# Side-chain substitutions in a minibinder against ATP23

The target was the mitochondrial inner membrane protease ATP23 from Saprolegniaceae.

Target sequence: MDIPRCEEALQQALKEPRQKQLVVTIDSFLKKTKKTADDPSALEFVCLDCKSEGVEGKARAFFASPPAIVLCANRLHTTDDVKEVVVHELIHAYDYTVRKMDLTQPDVLACSEVRSARESECYEKAQALCNNPQFGLVNKGCEWWVKKCVKQNAVLATSSLFPADAEKHVTRVFDTCYADKAPFHK

Starting binder sequence: LFEKLKPDDREKLKSLLKEFRRAIAAGSSKRIRRKIIRQILDLGDEILKRENSEEIKYVVKFIIFLGLKV

Predicted complex (target, then binder):
Amino acid sequence: MDIPRCEEALQQALKEPRQKQLVVTIDSFLKKTKKTADDPSALEFVCLDCKSEGVEGKARAFFASPPAIVLCANRLHTTDDVKEVVVHELIHAYDYTVRKMDLTQPDVLACSEVRSARESECYEKAQALCNNPQFGLVNKGCEWWVKKCVKQNAVLATSSLFPADAEKHVTRVFDTCYADKAPFHK
Amino acid sequence: LFEKLKPDDREKLKSLLKEFRRAIAAGSSKRIRRKIIRQILDLGDEILKRENSEEIKYVVKFIIFLGLKV
């Protein structure tokens, strides 16, 4: 989509309950810990045309500093695409900003990618499979499919920074990080 | 991580990240904010094309992607 359409979709995405809760939580923390006029008091969101061969790679969105979320407008096609990537990046922003997770470490990044995929790419699959009465009798069955979705997406995302051993890092942290629902209490 | 970059590249990147932070604090237009982010990404691309070290490539992607304060 073009930048104006990305900005419209972003405004709609930020009205969603989960995205709004994440923004409020992160912005509250930024305001509380602000020490100087140059310190950020809120997350910044930017729609941008991303290069095919640039440092941004093939990402649809990414988290950057000062705490800012960049959306690659030319790689996003629907408002639902924007809603999905906004949650994904907001989980990273929460982990980095509030949880003080050092995302430079492969296992720590993998943990954040597991948590992001659970809340974004795989969220609707989880709702459809595990909240459907037809599948309620096979709860371990639905959870297995959701975990498969989360692991696959987390490995793909982790490989953008740690291509050689992405699956190893994700597998090592999966059970702990999949169970970690913060800041949501589910 | 900044210390692994050549001094000139390190100072340019730090300067652009500060400029972006100040533009947000000053309430600058979205066009100005997009311009500064494009400059940061272009600097990263320039460094990646020039450097052959996998360590430097990793550091550049990480600084830009996470925008470290360190």
């Amino acid at each position: 989509m073009d930048i104006p359409r990305c900005e419209e979709a972003l405004q709609q995405a930020l009205k969603e309950p989960r995205q709004k809760q994440l923004v409020v939580t992160i912005d509250s923390f930024l305001k509380k810990t602000k020490k100087t006029a140059d310190d950020p008091s809120a997350l910044e969101f930017v729609c941008l045309d991303c290069k095919s061969e640039g440092v941004e790679g093939k990402a649809r969105a990414f988290f950057a500093s000062p705490p800012a979320i960049v959306l690659c407008a030319n790689r996003l096609h629907t408002t639902d695409d924007v809603k999905e990537v906004v949650v994904h990046e907001l989980i990273h922003a929460y982990d980095y900003t509030v949880r003080k997770m050092d995302l430079t470490q492969p296992d720590v990044l993998a943990c954040s990618e597991v948590r992001s995929a659970r809340e974004s790419e795989c969220y609707e699959k989880a709702q459809a499979l595990c909240n459907n009465p037809q599948f309620g009798l096979v709860n371990k069955g639905c959870e297995w499919w959701v975990k498969k979705c989360v692991k696959q997406n987390a490995v793909l995302a982790t490989s953008s920074l740690f291509p050689a051993d992405a699956e190893k890092h994700v597998t090592r942290v999966f059970d702990t990080c999949y169970a970690d629902k913060a800041p949501f209490h589910k | 991580l900044f210390e692994k970059l050549k001094p000139d590249d390190r100072e340019k990147l730090k300067s652009l990240l500060k400029e972006f932070r100040r533009a947000i604090a000053a309430g600058s237009s979205k066009r100005i904010r997009r311009k500064i982010i494009r400059q940061i990404l272009d600097l990263g691309d320039e460094i990646l094309k020039r450097e052959n070290s996998e360590e430097i490539k990793y550091v550049v992607k990480f600084i830009i992607f996470l925008g470290l304060k360190v």

None of these binders was made or assayed; all structures and effects on binding were predicted.

## Helical contacts and the adjoining strand

The first step, R22H+L41Y+L66Y, altered binder residues that had met target D38 (by a salt bridge), V55 and F62, and L103, respectively. Predicted affinity was essentially unchanged, and the starting design remained the incumbent, the best so far. H22 hydrogen-bonded to target D38, Y41 added target L48 and E56, and Y66 added target F63, L109 and L161. The larger rings apparently fitted without net benefit.

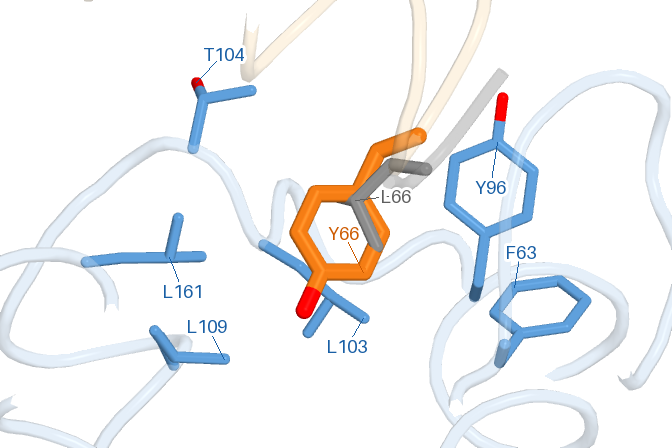
L66Y near target F63, L103, L109 and L161, with the old side chain gray, the new one orange and target residues blue. In every panel, a dashed line is a polar contact in that particular model; the text counts only contacts that most of the models share.

In I24P+I64M+F65I, binder I24 had touched target E44, I64 target V55, and F65 target F62 and the A64 backbone. The variant ranked level with the incumbent and was set aside. M64 kept its partner, P24 had no steady one, and I65 only grazed the target. New contacts elsewhere, including binder L17 with target P66, may have compensated.

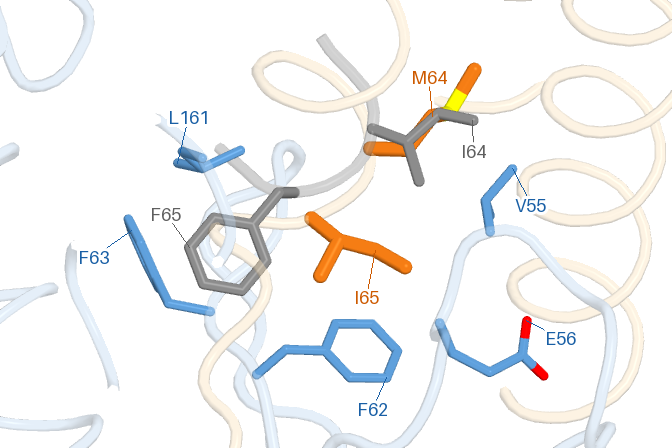
F65I and I64M beside target V55, F62 and F63.

R34L replaced a binder arginine lying against target I3, V46 and L48. Predicted affinity was lower, and arginine stayed. Of those partners, leucine retained only V46, suggesting that this position needed a longer reach.

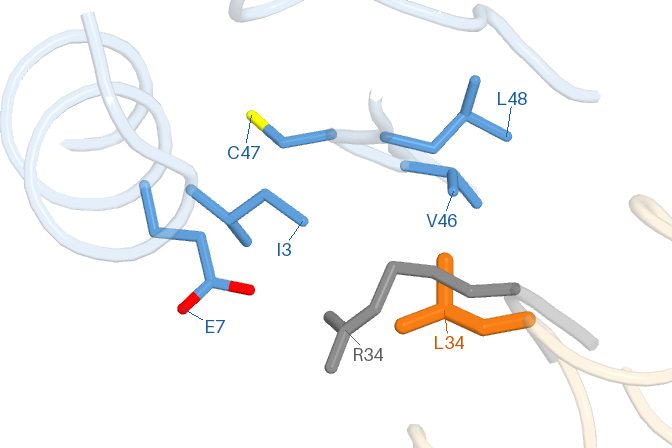
R34L with target I3, E7, V46 and L48.

The next step combined K30M+D45S+F62R. Binder K30 had formed a salt bridge with target E7, D45 had touched target G54, and binder F62 had rested against target T104 and L161. The combination came out ahead in the prediction and became the incumbent. M30 moved to target V46, S45 hydrogen-bonded to the target V55 backbone, and R62 met target T104 and F162. Binder L66 also gained a backbone hydrogen bond with target F63. The added bonds may have helped, although no single mutation could be credited.

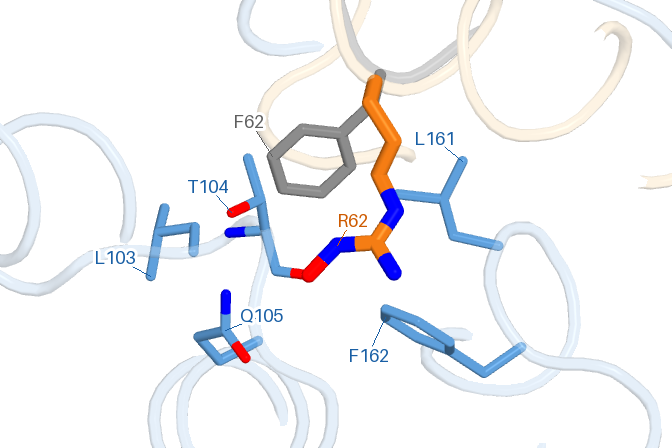
Binder F62R among target T104, L161 and F162.

K69R+V70E changed the binder's tail, where K69 had paired with the backbone of target R60 and A61, touched H88 and formed a salt bridge with E121. The binder's V70 backbone had bonded to target R60. The ranking hardly moved, and neither mutation was kept. R69 preserved the pairing and salt bridge and added a hydrogen bond to target N153, while E70 touched target K58. Either basic residue seemed adequate at position 69.

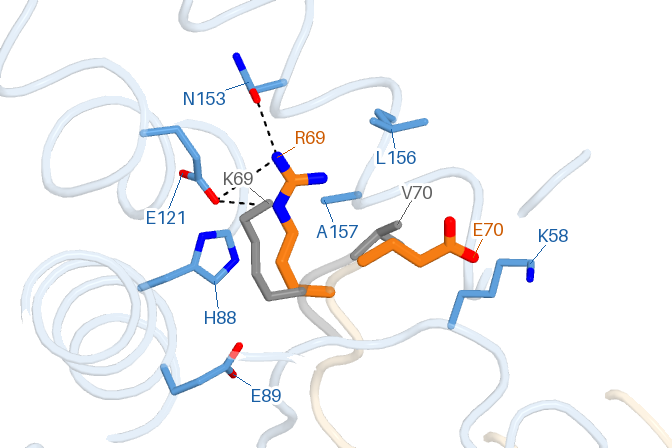
K69R+V70E near target K58, H88, E121 and N153.

## The first two helices and their neighbors

L41K replaced a binder leucine that had rested against target V55, E56 and F62. This variant was expected to be a much weaker binder and was rejected. It could not be placed reliably on the target, so its contacts were unknown. Since tyrosine had been tolerated here, the likely cost was burying a charge against nonpolar side chains.

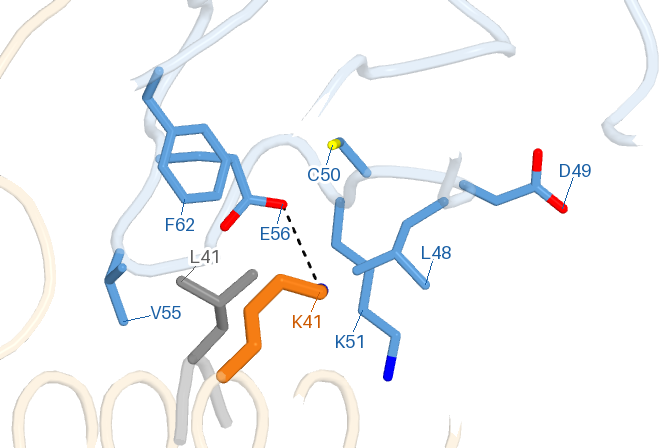
L41K with target L48, V55, E56 and F62.

R22K exchanged the binder arginine that formed a salt bridge with target D38. Predicted affinity was similar, and the incumbent stood. Lysine touched the same aspartate without the bridge, implying, as histidine had, that this ion pair contributed little.

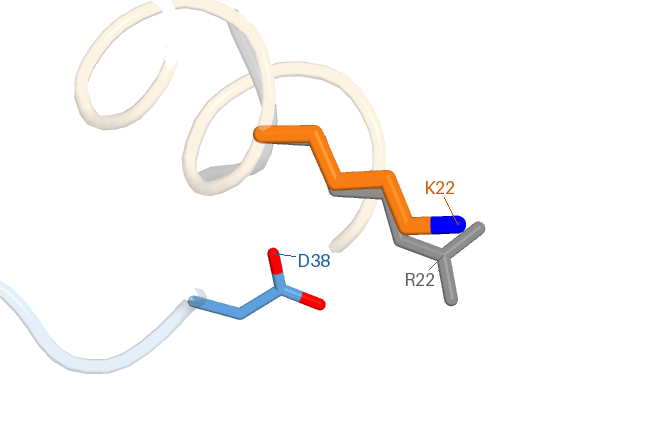
R22K beside target D38.

In M30K+L48V, binder M30 had contacted target V46, and binder L48 target V55. The pair ranked higher and was carried forward. The restored K30 regained its salt bridge with target E7, V48 only brushed target V55, and binder K61 gained a hydrogen bond to the target S160 backbone. Charge pairing was a plausible cause, which would mean that K30M had earlier advanced on the strength of its companions, but neither mutation was tried alone.

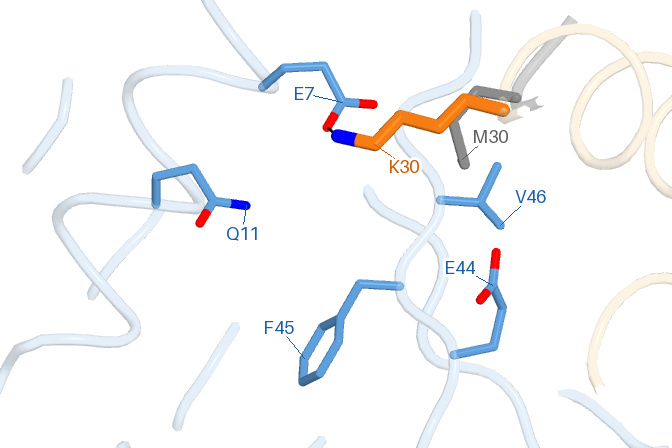
M30K near target E7, E44 and V46.

L17F+R62I+V70T followed. Binder L17 had touched target P66, R62 had hydrogen-bonded to target T104, and V70 had touched target K58. The variant came out behind in the prediction and was dropped. F17 merely skimmed target S65, T70 had no stable partner, and I62 lay against target T104 and L161 without hydrogen bonds. Binder R21 also lost its bonds to target D38 and D39. Any of these losses could have mattered.

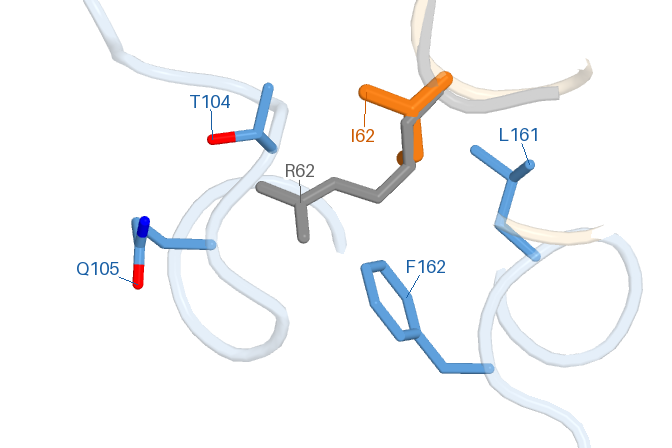
R62I with target T104, L161 and F162.

Before I24S+R38E+I63H, binder I24 had contacted target E44, and I63 had grazed target S65. Binder R38 had lain against target K51, bonded to the D49 backbone and formed a salt bridge with E56. Predicted affinity fell, so the incumbent was retained. S24 hydrogen-bonded to target E44, but H63 made no lasting contact and E38 only brushed target L48. Charge reversal near target D49 and E56 was the likeliest fault, though it was not isolated.

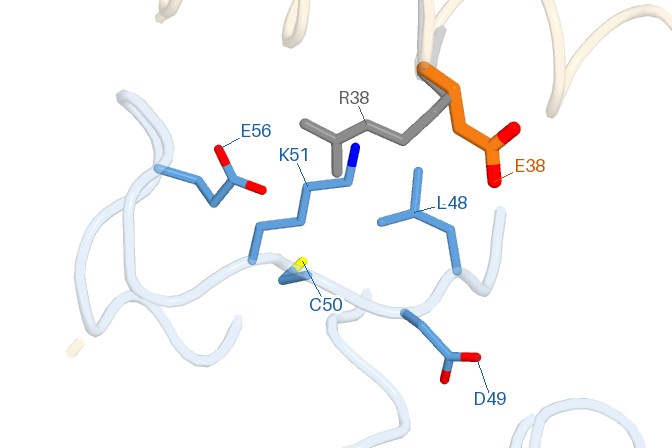
R38E beside target L48, D49, K51 and E56.

## The paired strand and its flanks

G67Y added a side chain where binder glycine had made only a backbone hydrogen bond with target F63. It ranked lower and was not adopted. Tyrosine kept that bond and reached target H88, E89, H92 and E113, but binder Y58, K61 and L68 lost contacts with target F162, S160 and L161, respectively. Accommodating the ring may have displaced the neighboring interface.

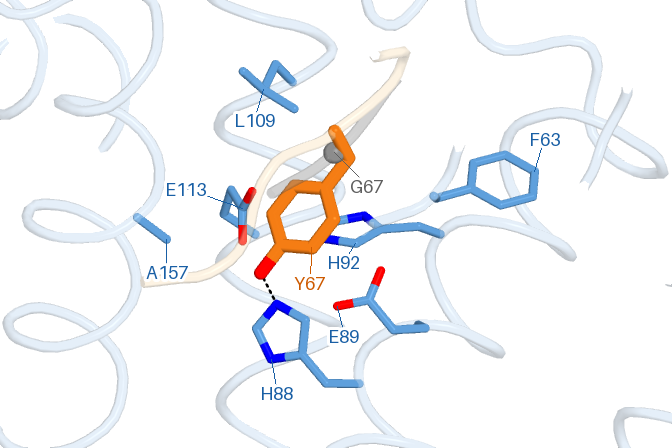
G67Y among target F63, H88, E89, H92 and E113.

K61R altered a binder lysine that bonded to the target S160 backbone and touched target L161. The prediction did not separate the two designs, and lysine remained. Arginine bridged the backbones of target V55 and S160 but left L161, apparently an even trade.

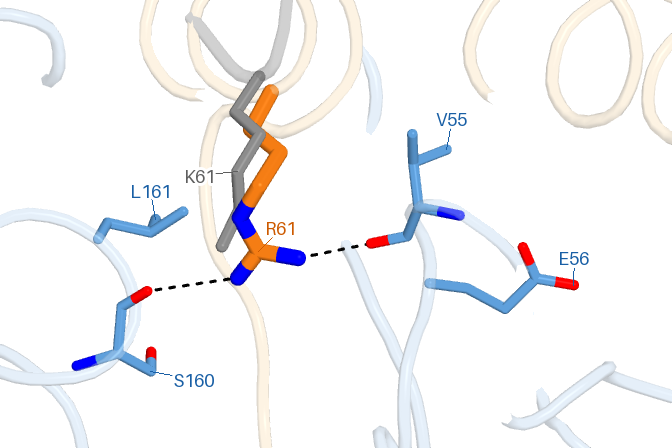
K61R with target V55, S160 and L161.

L17M replaced the binder leucine next to target P66. Predicted affinity was higher, making this the new incumbent. Methionine contacted both S65 and P66 of the target. Its flexible, unbranched chain probably followed this loop more closely than leucine or the rigid phenylalanine tried earlier.

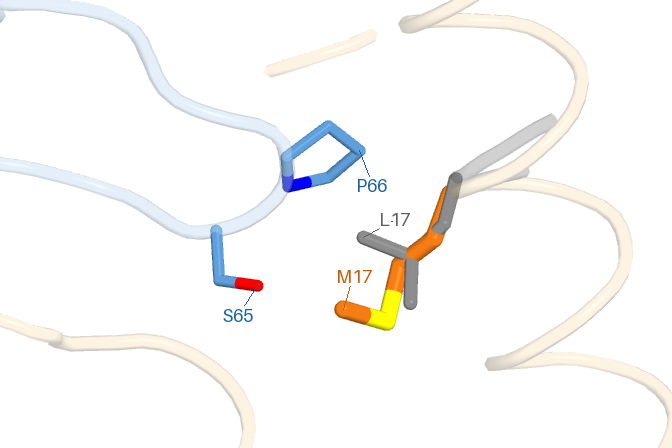
L17M beside target S65 and P66.

In R62A+I63L+F65I, binder R62 had bonded to the target L103 backbone and touched target L161 and F162. Binder I63 had skimmed target S65, and F65 had sat among target V55, E56, F62 and L161. The variant was expected to be a weaker binder and was discarded. A62 touched only target T104, L63 stayed marginal, and I65 lost target L161. Because F65I had appeared in a neutral combination, removal of the arginine was the more likely cause.

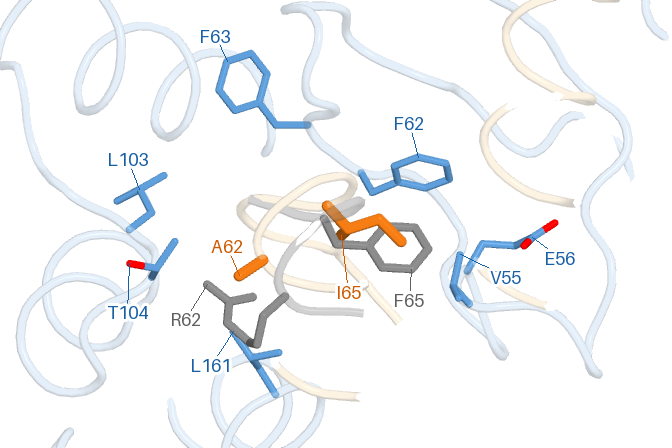
F65I and R62A near target V55, F62, L103, T104 and L161.

G67Y was then applied to the incumbent carrying M17, whose glycine still paired with the target F63 backbone. It came out behind in the prediction, and glycine was kept. Tyrosine hydrogen-bonded to target H88 and E113 and extended to target L109 and A157, yet binder K61 again lost its bond to target S160, and binder A25 and I37 also lost contacts. Filling this pocket again seemed to compromise the fit elsewhere.

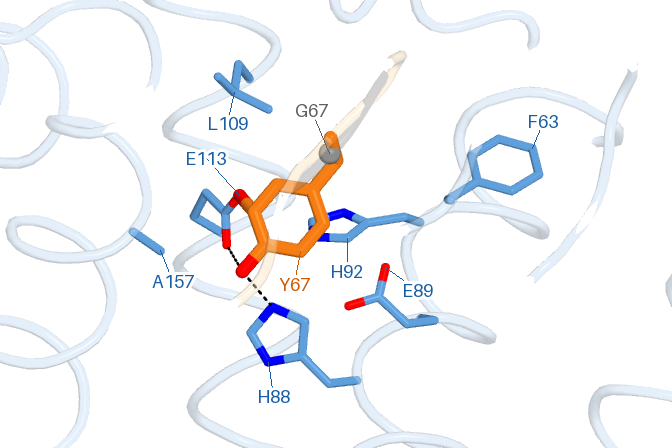
G67Y with target H88, L109, E113 and A157.

## Aromatic contacts and the third helix

F20I+R34L+F65Y changed three separate patches. Binder F20 had touched target P66 and A68; R34 had met target I3 and V46 and formed a salt bridge with E7; and F65 had contacted target V55, E56, F62 and L161. Predicted affinity was far lower, and the set was rejected. I20 lost target A68, L34 lost target I3 and E7, and Y65 bonded to the target V55 and E56 backbones but lost L161. Binder M17 also disengaged, and the K30 salt bridge broke. R34L had been unfavorable alone, and the other losses probably compounded it.

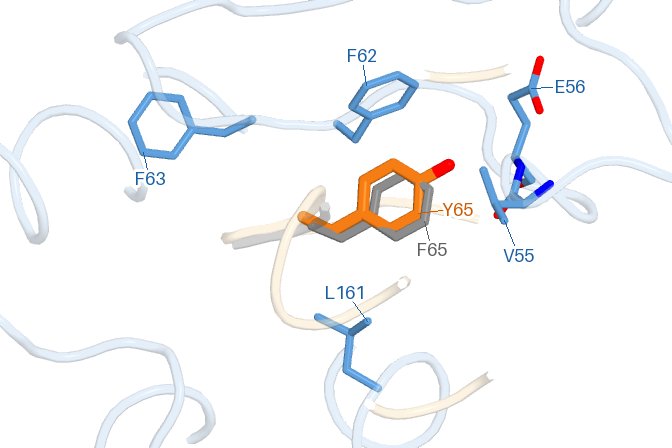
F65Y among target V55, E56, F62 and L161.

In R62I+L66Y, binder R62 had engaged target L103, L161 and F162, while L66 had paired with the target F63 backbone and touched target A64, S65 and Y96. The variant ranked below the incumbent, which stood. I62 touched target T104 and L161 without a hydrogen bond, and Y66 turned toward target L103, L109 and L161, giving up the backbone pairing. L66Y had been tolerated before that pairing appeared, so either mutation might have contributed.

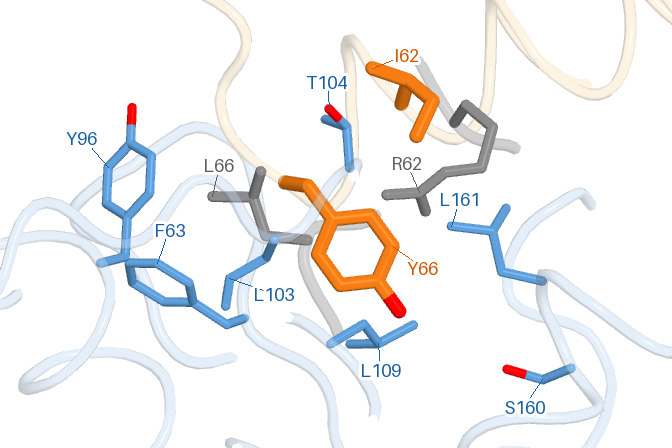
L66Y and R62I near target F63, L103, T104 and L161.

R62Y alone replaced the same binder arginine, with its bond to the target L103 backbone and its contacts with target L161 and F162. Predicted affinity was lower, and arginine was retained. Tyrosine kept both nonpolar partners but bonded to the target L161 backbone instead, while binder Y58 lost target F162. Arginine's charge or flexible reach toward target L103 and T104 probably supplied something that bulk could not.

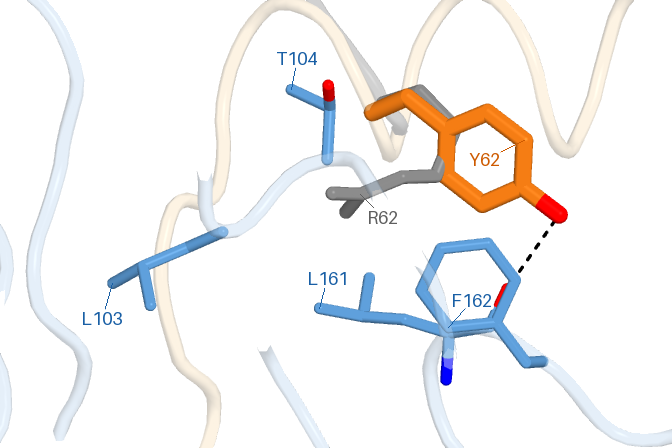
R62Y beside target L103, T104, L161 and F162.

## The interface as a whole

The best design carried L17M+D45S+L48V+F62R and ranked far higher than the start, with a confidently predicted interface.

Final binder sequence: LFEKLKPDDREKLKSLMKEFRRAIAAGSSKRIRRKIIRQILDLGSEIVKRENSEEIKYVVKRIIFLGLKV

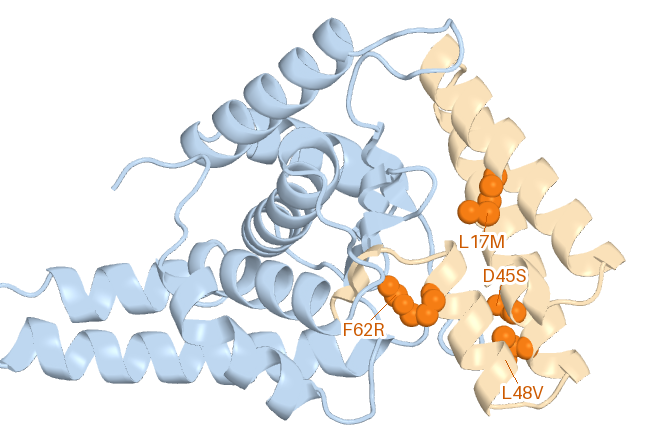
The final complex, with the target pale blue, the binder pale orange and side chains that differ from the start as orange spheres.

On the evidence of single mutations, the predictions favored a binder with flexible methionine at 17 against target S65 and P66, long arginine at 34 near target I3 and E7, and an uncharged, hydrophobic residue at 41 against target F62. They also favored arginine at 62, combining a backbone hydrogen bond with contact to target L161 and F162, and glycine at 67 in the strand paired with the target.

Combined mutations gave less certain support to binder F20 and L66 for nonpolar contact, K30 and R38 opposite target E7 and E56, and S45 for its bond to the target V55 backbone. Binder positions 22, 61 and 69 accepted either lysine or arginine. The predictions most strongly disfavored lysine at 41 and the combination F20I+R34L+F65Y. They also argued against shortening R34, replacing R62, probably reversing the charge at 38, and placing a bulky ring at 67, however extensive its new contacts appeared.